User: I have a target, TsaB from Deinococcaceae, the dimerization subunit of the tRNA threonylcarbamoyltransferase complex, or possibly one domain of it.

Target sequence: MELPITLALDTATPYLALGLLTPHGEFSWRQEVDRAHAEALPGAVQALLGEAGVDPRQLGQLVVGTGPGSYTGVRVGASYALGLGRAIGAAVVGLPSLESLIDAGTEGEQAVSLDARKGQVYGAVYRVLGGVVVEEVLPAAKYPRETFAAEVGGRLWRQDPAPDALVLARSGAARGRSDWQLQYL

Starting design, a 63-residue minibinder: FEPVKRFSEFLDYNSDPEAIAKAEDEMFAEFMKKLDNAEKGGSGKIEMVNQFMKELAEALKKL

Here is the predicted structure of the unmutated complex.
Amino acid sequence: MELPITLALDTATPYLALGLLTPHGEFSWRQEVDRAHAEALPGAVQALLGEAGVDPRQLGQLVVGTGPGSYTGVRVGASYALGLGRAIGAAVVGLPSLESLIDAGTEGEQAVSLDARKGQVYGAVYRVLGGVVVEEVLPAAKYPRETFAAEVGGRLWRQDPAPDALVLARSGAARGRSDWQLQYL
Amino acid sequence: FEPVKRFSEFLDYNSDPEAIAKAEDEMFAEFMKKLDNAEKGGSGKIEMVNQFMKELAEALKKL
Repeated sequence: MELPITLALDTATPYLALGLLTPHGEFSWRQEVDRAHAEALPGAVQALLGEAGVDPRQLGQLVVGTGPGSYTGVRVGASYALGLGRAIGAAVVGLPSLESLIDAGTEGEQAVSLDARKGQVYGAVYRVLGGVVVEEVLPAAKYPRETFAAEVGGRLWRQDPAPDALVLARSGAARGRSDWQLQYL
Repeated sequence: FEPVKRFSEFLDYNSDPEAIAKAEDEMFAEFMKKLDNAEKGGSGKIEMVNQFMKELAEALKKL
């Protein structure tokens, strides 16, 4: 058992996204829940772990998406992860939520963004290798859209994609930060 | 029209995000003290976490 069984979760968007890595496979769950993350989280996790045949106490690592997102959204995910990690003795690490927006099947540099209204986006540029983020080329932040577009240049640009929490789960052991802080609007 | 929300509409739903965040922090801090002090094994503590999430969801519906 070299890598811990890892559950990742992201609540920074209207989706609830979960990703689970086990020695026997990868599992994911995603549904648009709008503002109902706190309501949906326990049942969604129970369903995902049940599908994988994993007892929650077998989890060794939790990865939480840290934002950017609404105060309520990112705090709900953080509270769940911290509470569950404390209850079962799992490590809790954080990764930027925008990392979940990359296309894991595409190698190289990718831009990802979420529309933030008023001519702005929340965006980042990541280098992707082997289906995971290995470098933050442009920091996750709020940018004027035209400024961000100039930084993107000719790269692949995913605009307003749905999150994939398996990306966070795969990155967590190597790049997860124990000293994470939530990033808000 | 569809009630499906864009990310930007999701961000706008909090009218006083700092007050909401403070209330959430207080609830969470009290919960974590209960969790640390509970004389329960891991399965019992997982149920405490799940119950906390139900209480948080109910509190957020009032906002």

How does the design sit on the target?

Reply: It uses three helices. Helix 1 places F7, F10 and L11 against a patch that includes target T13, P14 and Y122. Helix 2 runs from target Y71 to A87, with F28, M32 and L35 packing along the way and D25 and D36 forming salt bridges to target R75 and R86. Helix 3 sets I46, V49 and M53 against a largely nonpolar surface including target P42, P56, Y80 and I88. All structures and binding effects here are computed, and confirming them would take experiments.

The best design so far serves as the template for each variant, beginning with this one.

User: Is the L35N variant a worse binder than the template?

Reply: Yes, it is predicted to bind worse. Binder L35, in helix 2, packs against target G83, R86 and A87, whereas asparagine only grazes G83 and R86. The pose shifts, and among other changes binder F28 loses target L82 and binder I46 loses target P56. Glycine and alanine leave a shallow surface that a leucine can cover, and a shorter, polar side chain probably covers it poorly.

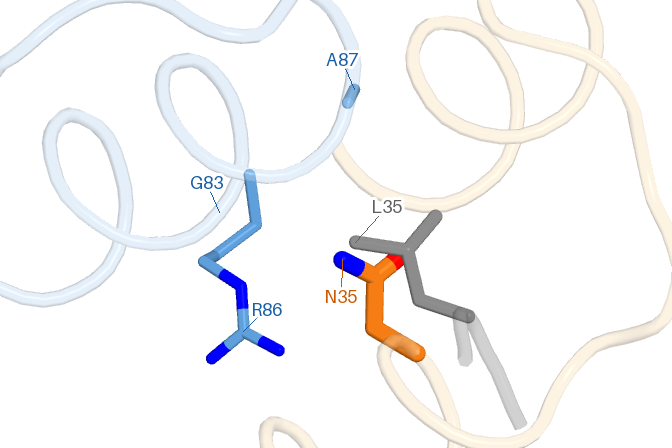
L35N beside target G83, R86 and A87, with the old side chain in gray, the new one in orange and target residues in blue. Throughout, dashed lines are the polar contacts of just the one model drawn; the text follows the consensus of the predictions, so the two can differ.

User: Should I expect E18D to boost binding?

Reply: No, expect no change in predicted binding. Neither acid at this helix 2 position makes steady contact with the target. The binder's N-terminus picks up contacts around target P161, with no evident benefit.

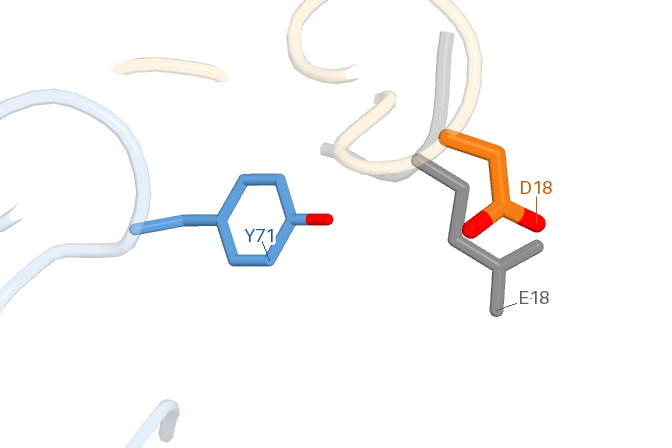
E18D shown with target Y71.

User: Tell me plainly whether G42Q helps or harms binding.

Reply: It helps, according to the prediction. Binder G42, in helix 3, only brushes target R57 and A87. Glutamine packs against target R57 and I88 and forms a hydrogen bond to the I88 backbone, although binder L35 loses touch with target A87. The likely gain comes from filling space that glycine leaves empty, and replacing glycine may also steady the helix. G42Q joins the template.

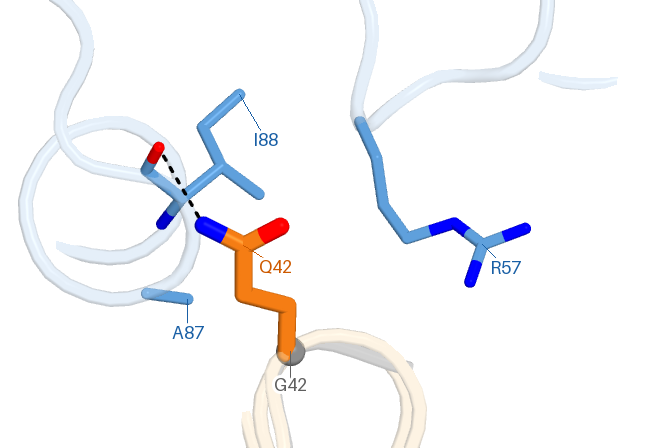
G42Q with target R57, A87 and I88.

User: In what direction, if any, would F28H move binding?

Reply: In neither direction; predicted binding stays put. Binder F28, in helix 2, rests on target S79 and L82. Histidine keeps those contacts and adds a hydrogen bond to the S79 backbone. The site seems to accept a smaller, more polar ring without rewarding it, so the template keeps F28.

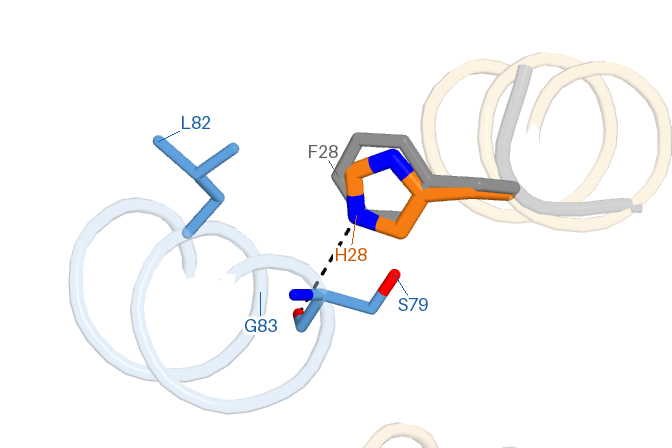
F28H with target S79, L82 and G83.

User: Would the L35E variant hurt the binder's grip on the target?

Reply: Yes, it is expected to weaken binding. The template's leucine packs on target G83 and R86. Glutamate trades that packing for a salt bridge with R86 and a hydrogen bond to the target's A87 backbone. Polar groups must shed water to form such bonds, which can cancel the benefit. Taken with L35N, this suggests that nonpolar coverage is what matters here.

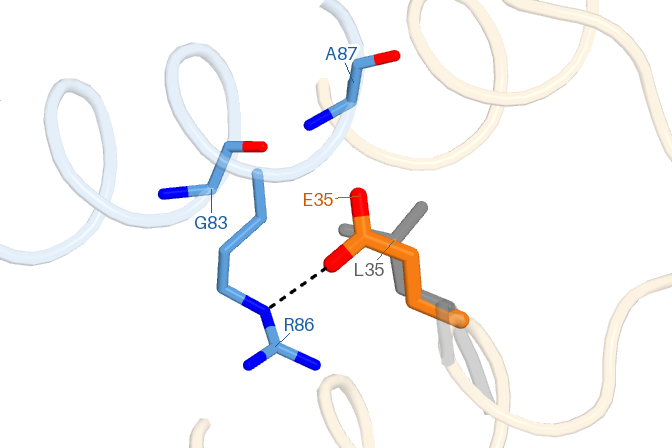
L35E with target G83, R86 and A87.

User: So if I introduce A29E, does binding go down?

Reply: No, it holds steady in the model. Binder position 29 is in helix 2, but neither alanine nor glutamate has a lasting contact with the target, so the added charge has no evident partner there.

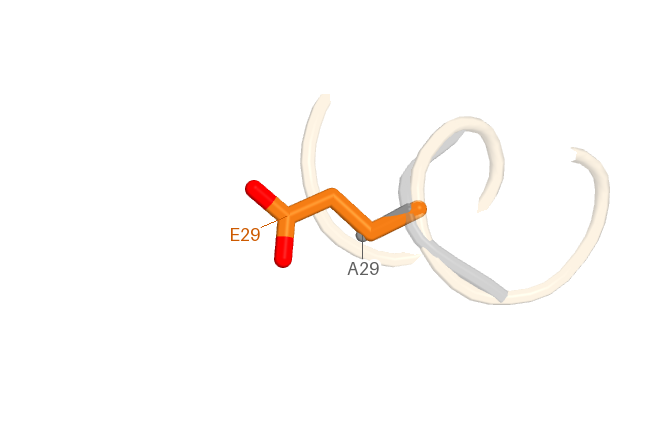
A29E, with no target residue close enough to draw.

User: Does F1M make a worse binder than the template?

Reply: No, it is predicted to bind about the same. The binder's first residue lies in a terminal loop and does not settle on the target as either phenylalanine or methionine.

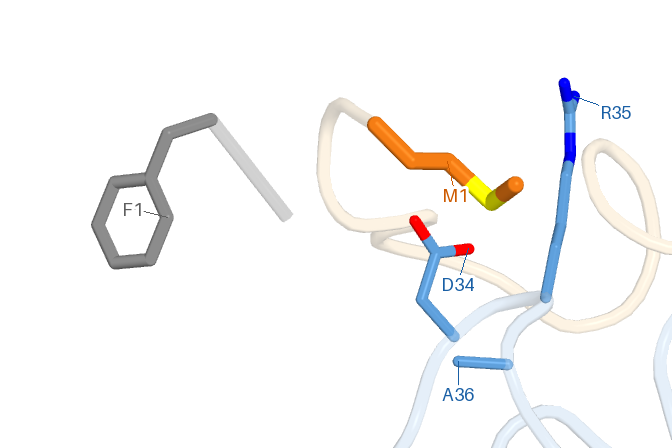
F1M near target D34, R35 and A36, with the old binder laid onto the new pose.

User: Should I expect a boost from F28L?

Reply: No, the prediction is essentially unchanged. Leucine keeps the contact with target S79 but gives up L82. Meanwhile binder M32 picks up target L82, and binder L35 regains target A87, which may compensate. An aromatic ring appears optional at position 28.

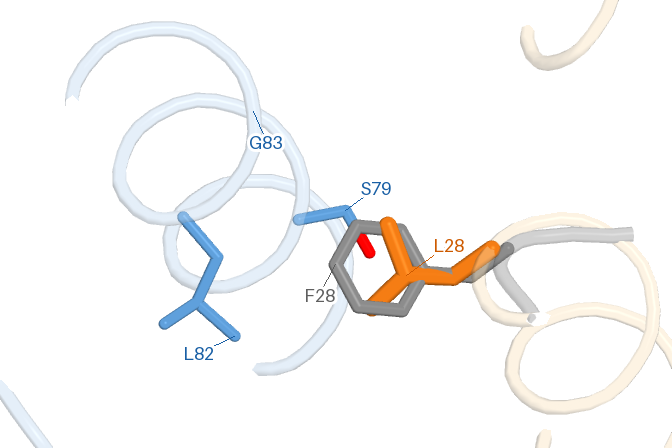
F28L with target S79, L82 and G83.

User: Plainly, does I46W help or harm?

Reply: It harms predicted binding. Binder I46, in helix 3, packs against target P56 and I88. Tryptophan keeps P56 and reaches target V45, L49 and L84, but loses I88. Touching more residues does not guarantee a better fit: the large, rigid ring may sit awkwardly where the compact isoleucine fits. The template retains I46.

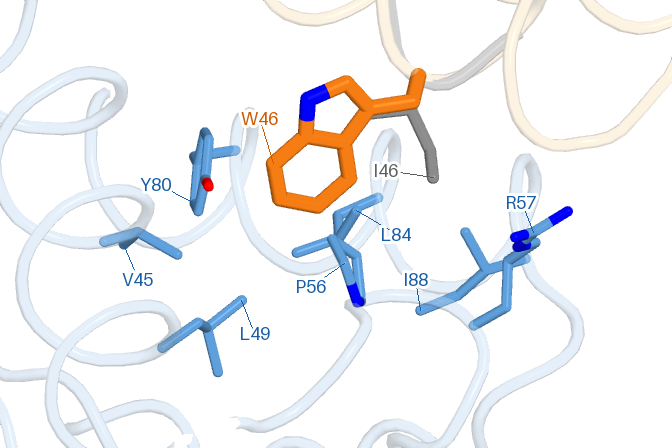
I46W among target V45, L49, P56, R57, Y80, L84 and I88.

User: Which way, if any, would E24Y move binding?

Reply: Upward, in the prediction. Binder E24, in helix 2, lies against target T72 and R75. Tyrosine packs on R75 and forms hydrogen bonds to the R75 backbone and to target S79. An aromatic ring suits the flat surface of an arginine while its hydroxyl reaches polar partners, which plausibly explains the gain.

The pose also shifts. Binder D36 adds packing on target R86 and binder M53 reaches target L41, while binder F7 lets go of target T13, L114 and Y122, so the effect may not be purely local. The template now carries E24Y/G42Q.

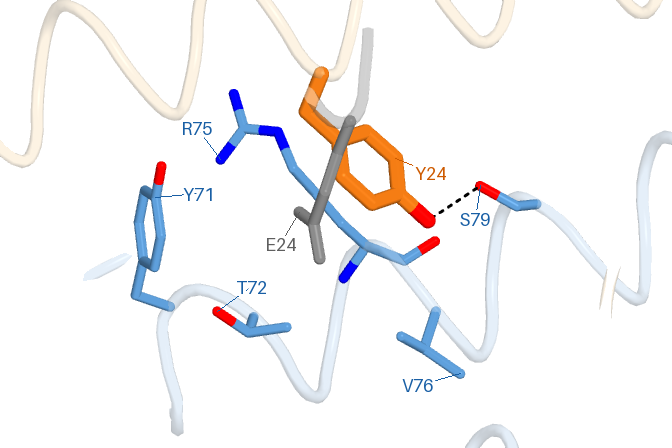
E24Y with target Y71, T72, R75, V76 and S79.

User: Would Q42K hurt the grip?

Reply: No, modelled binding should hold steady. Like glutamine, lysine packs on target R57 and I88 and forms a hydrogen bond to the I88 backbone. Its positive charge seems tolerated even beside an arginine. Q42 stays in the template.

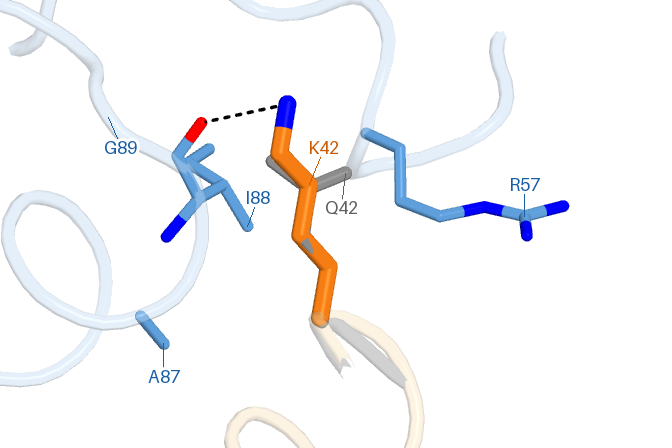
Q42K with target R57, A87, I88 and G89.

User: If I introduce D25L, does binding drop?

Reply: No, it is predicted to stay level. Binder D25, in helix 2, forms a salt bridge with target R75, and leucine makes no steady contact in its place. The bridge apparently contributes little, perhaps because water competes for both charges.

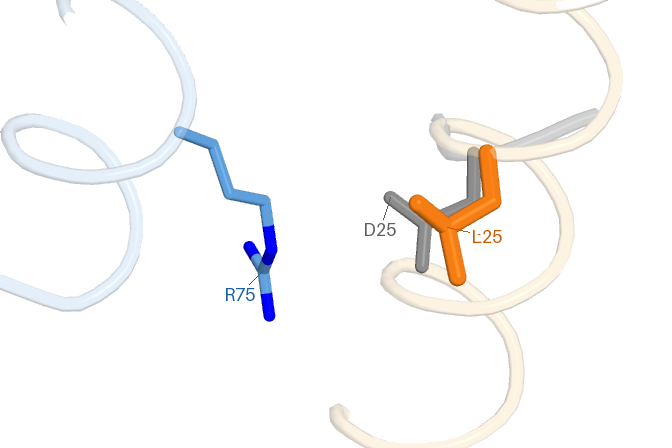
D25L with target R75.

User: Is the binder worse after S15T than the template is?

Reply: No, computed binding is about the same. Binder position 15 lies in the loop between helices 1 and 2, where neither serine nor threonine holds on to the target.

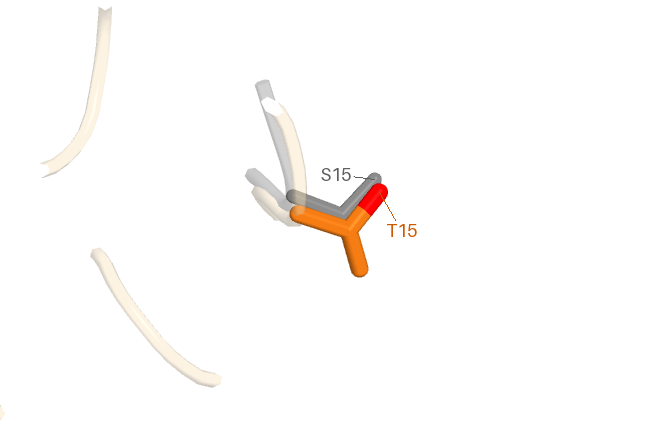
S15T, with no target residue near enough to show.

User: Should I expect V49W to boost binding?

Reply: No, expect a decline in predicted binding. Binder V49, in helix 3, sits on target Y80 and G83. Tryptophan adds target S79 and L84, but its neighbors lose out: binder L35 leaves target G83, binder I46 leaves target P56, and binder M53 leaves target L41. The ring probably acts as a wedge in a place where valine lets the helices lie close.

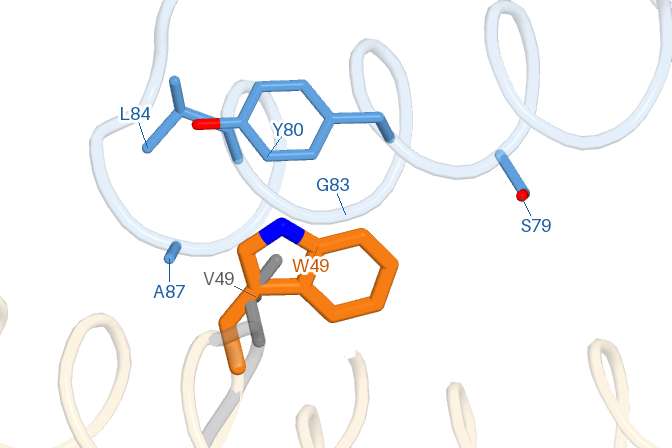
V49W with target S79, Y80, G83, L84 and A87.

User: Tell me plainly whether D36L helps or harms.

Reply: Neither, really, as modelled. Binder D36, in helix 2, packs against target R86 and forms a salt bridge with it, while leucine makes only glancing contact. As at position 25, the charge pair looks dispensable when removed on its own.

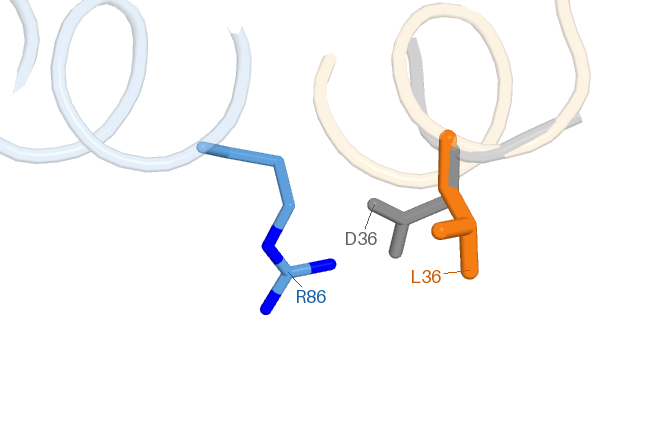
D36L with target R86.

User: In what direction would Q42M move binding, if at all?

Reply: The prediction doesn't move. Methionine keeps the packing on target R57 and I88 but loses the hydrogen bond to the I88 backbone. Since glutamine, lysine and methionine perform alike, the advantage over glycine probably comes from having a long, helix-friendly side chain there, with the hydrogen bond optional.

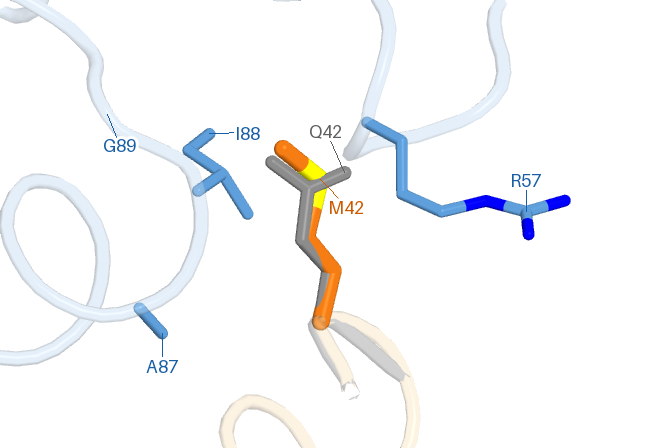
Q42M with target R57, A87, I88 and G89.

User: Would M53F weaken the binder's hold?

Reply: No, binding is expected to hold steady. Binder M53, in helix 3, packs on target A38, L41, P42 and Y80. Phenylalanine exchanges L41 for target S79 and keeps the rest, while elsewhere binder E18 gains contact with target Y71. The site seems to have room for either nonpolar side chain, and the template keeps M53.

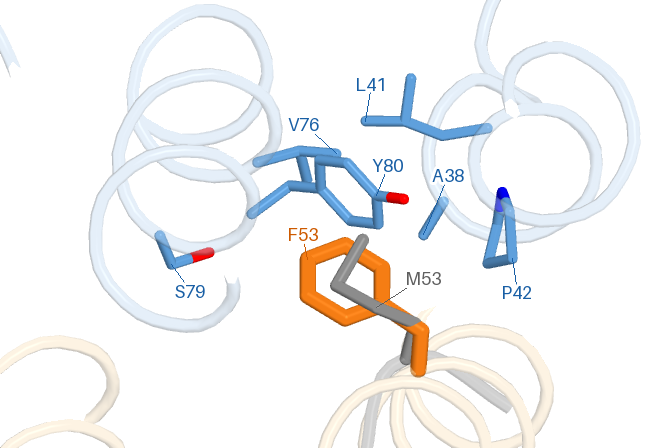
M53F with target A38, L41, P42, V76, S79 and Y80.

User: Which design comes out best overall?

Reply: The one carrying E24Y/G42Q. It is predicted to bind far better than the starting design, and its modelled interface is a confident one.

Final sequence: FEPVKRFSEFLDYNSDPEAIAKAYDEMFAEFMKKLDNAEKGQSGKIEMVNQFMKELAEALKKL

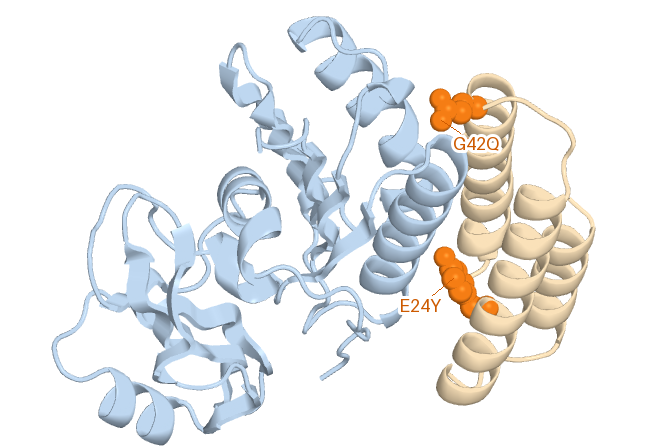
The whole final complex, with the target in pale blue, the binder in pale orange and the side chains that differ from the start as orange spheres.

User: So what does this target want from a binder?

Reply: The predictions favor close packing by binder helices 2 and 3 along the target stretch from Y71 to I88, with helix 3 also covering target A38, P42 and P56. Helix 1 makes no steady contact in the final model.

On the binder, they favor tyrosine at 24, against target R75 and S79, and a long side chain at 42, against target R57 and I88, where glutamine, lysine and methionine all serve. They favor keeping leucine at 35, over target G83 and R86, and compact nonpolar residues at 46 and 49. There is more freedom at 28, which accepts phenylalanine, histidine or leucine, and at 53, which accepts methionine or phenylalanine.

The changes to avoid are polar replacements at 35 and tryptophan at 46 or 49, even when they add contacts. The salt bridges from binder 25 and 36 can each be given up at little predicted cost, and the changes at 1, 15, 18 and 29, which have no steady hold on the target, offer no predicted gain.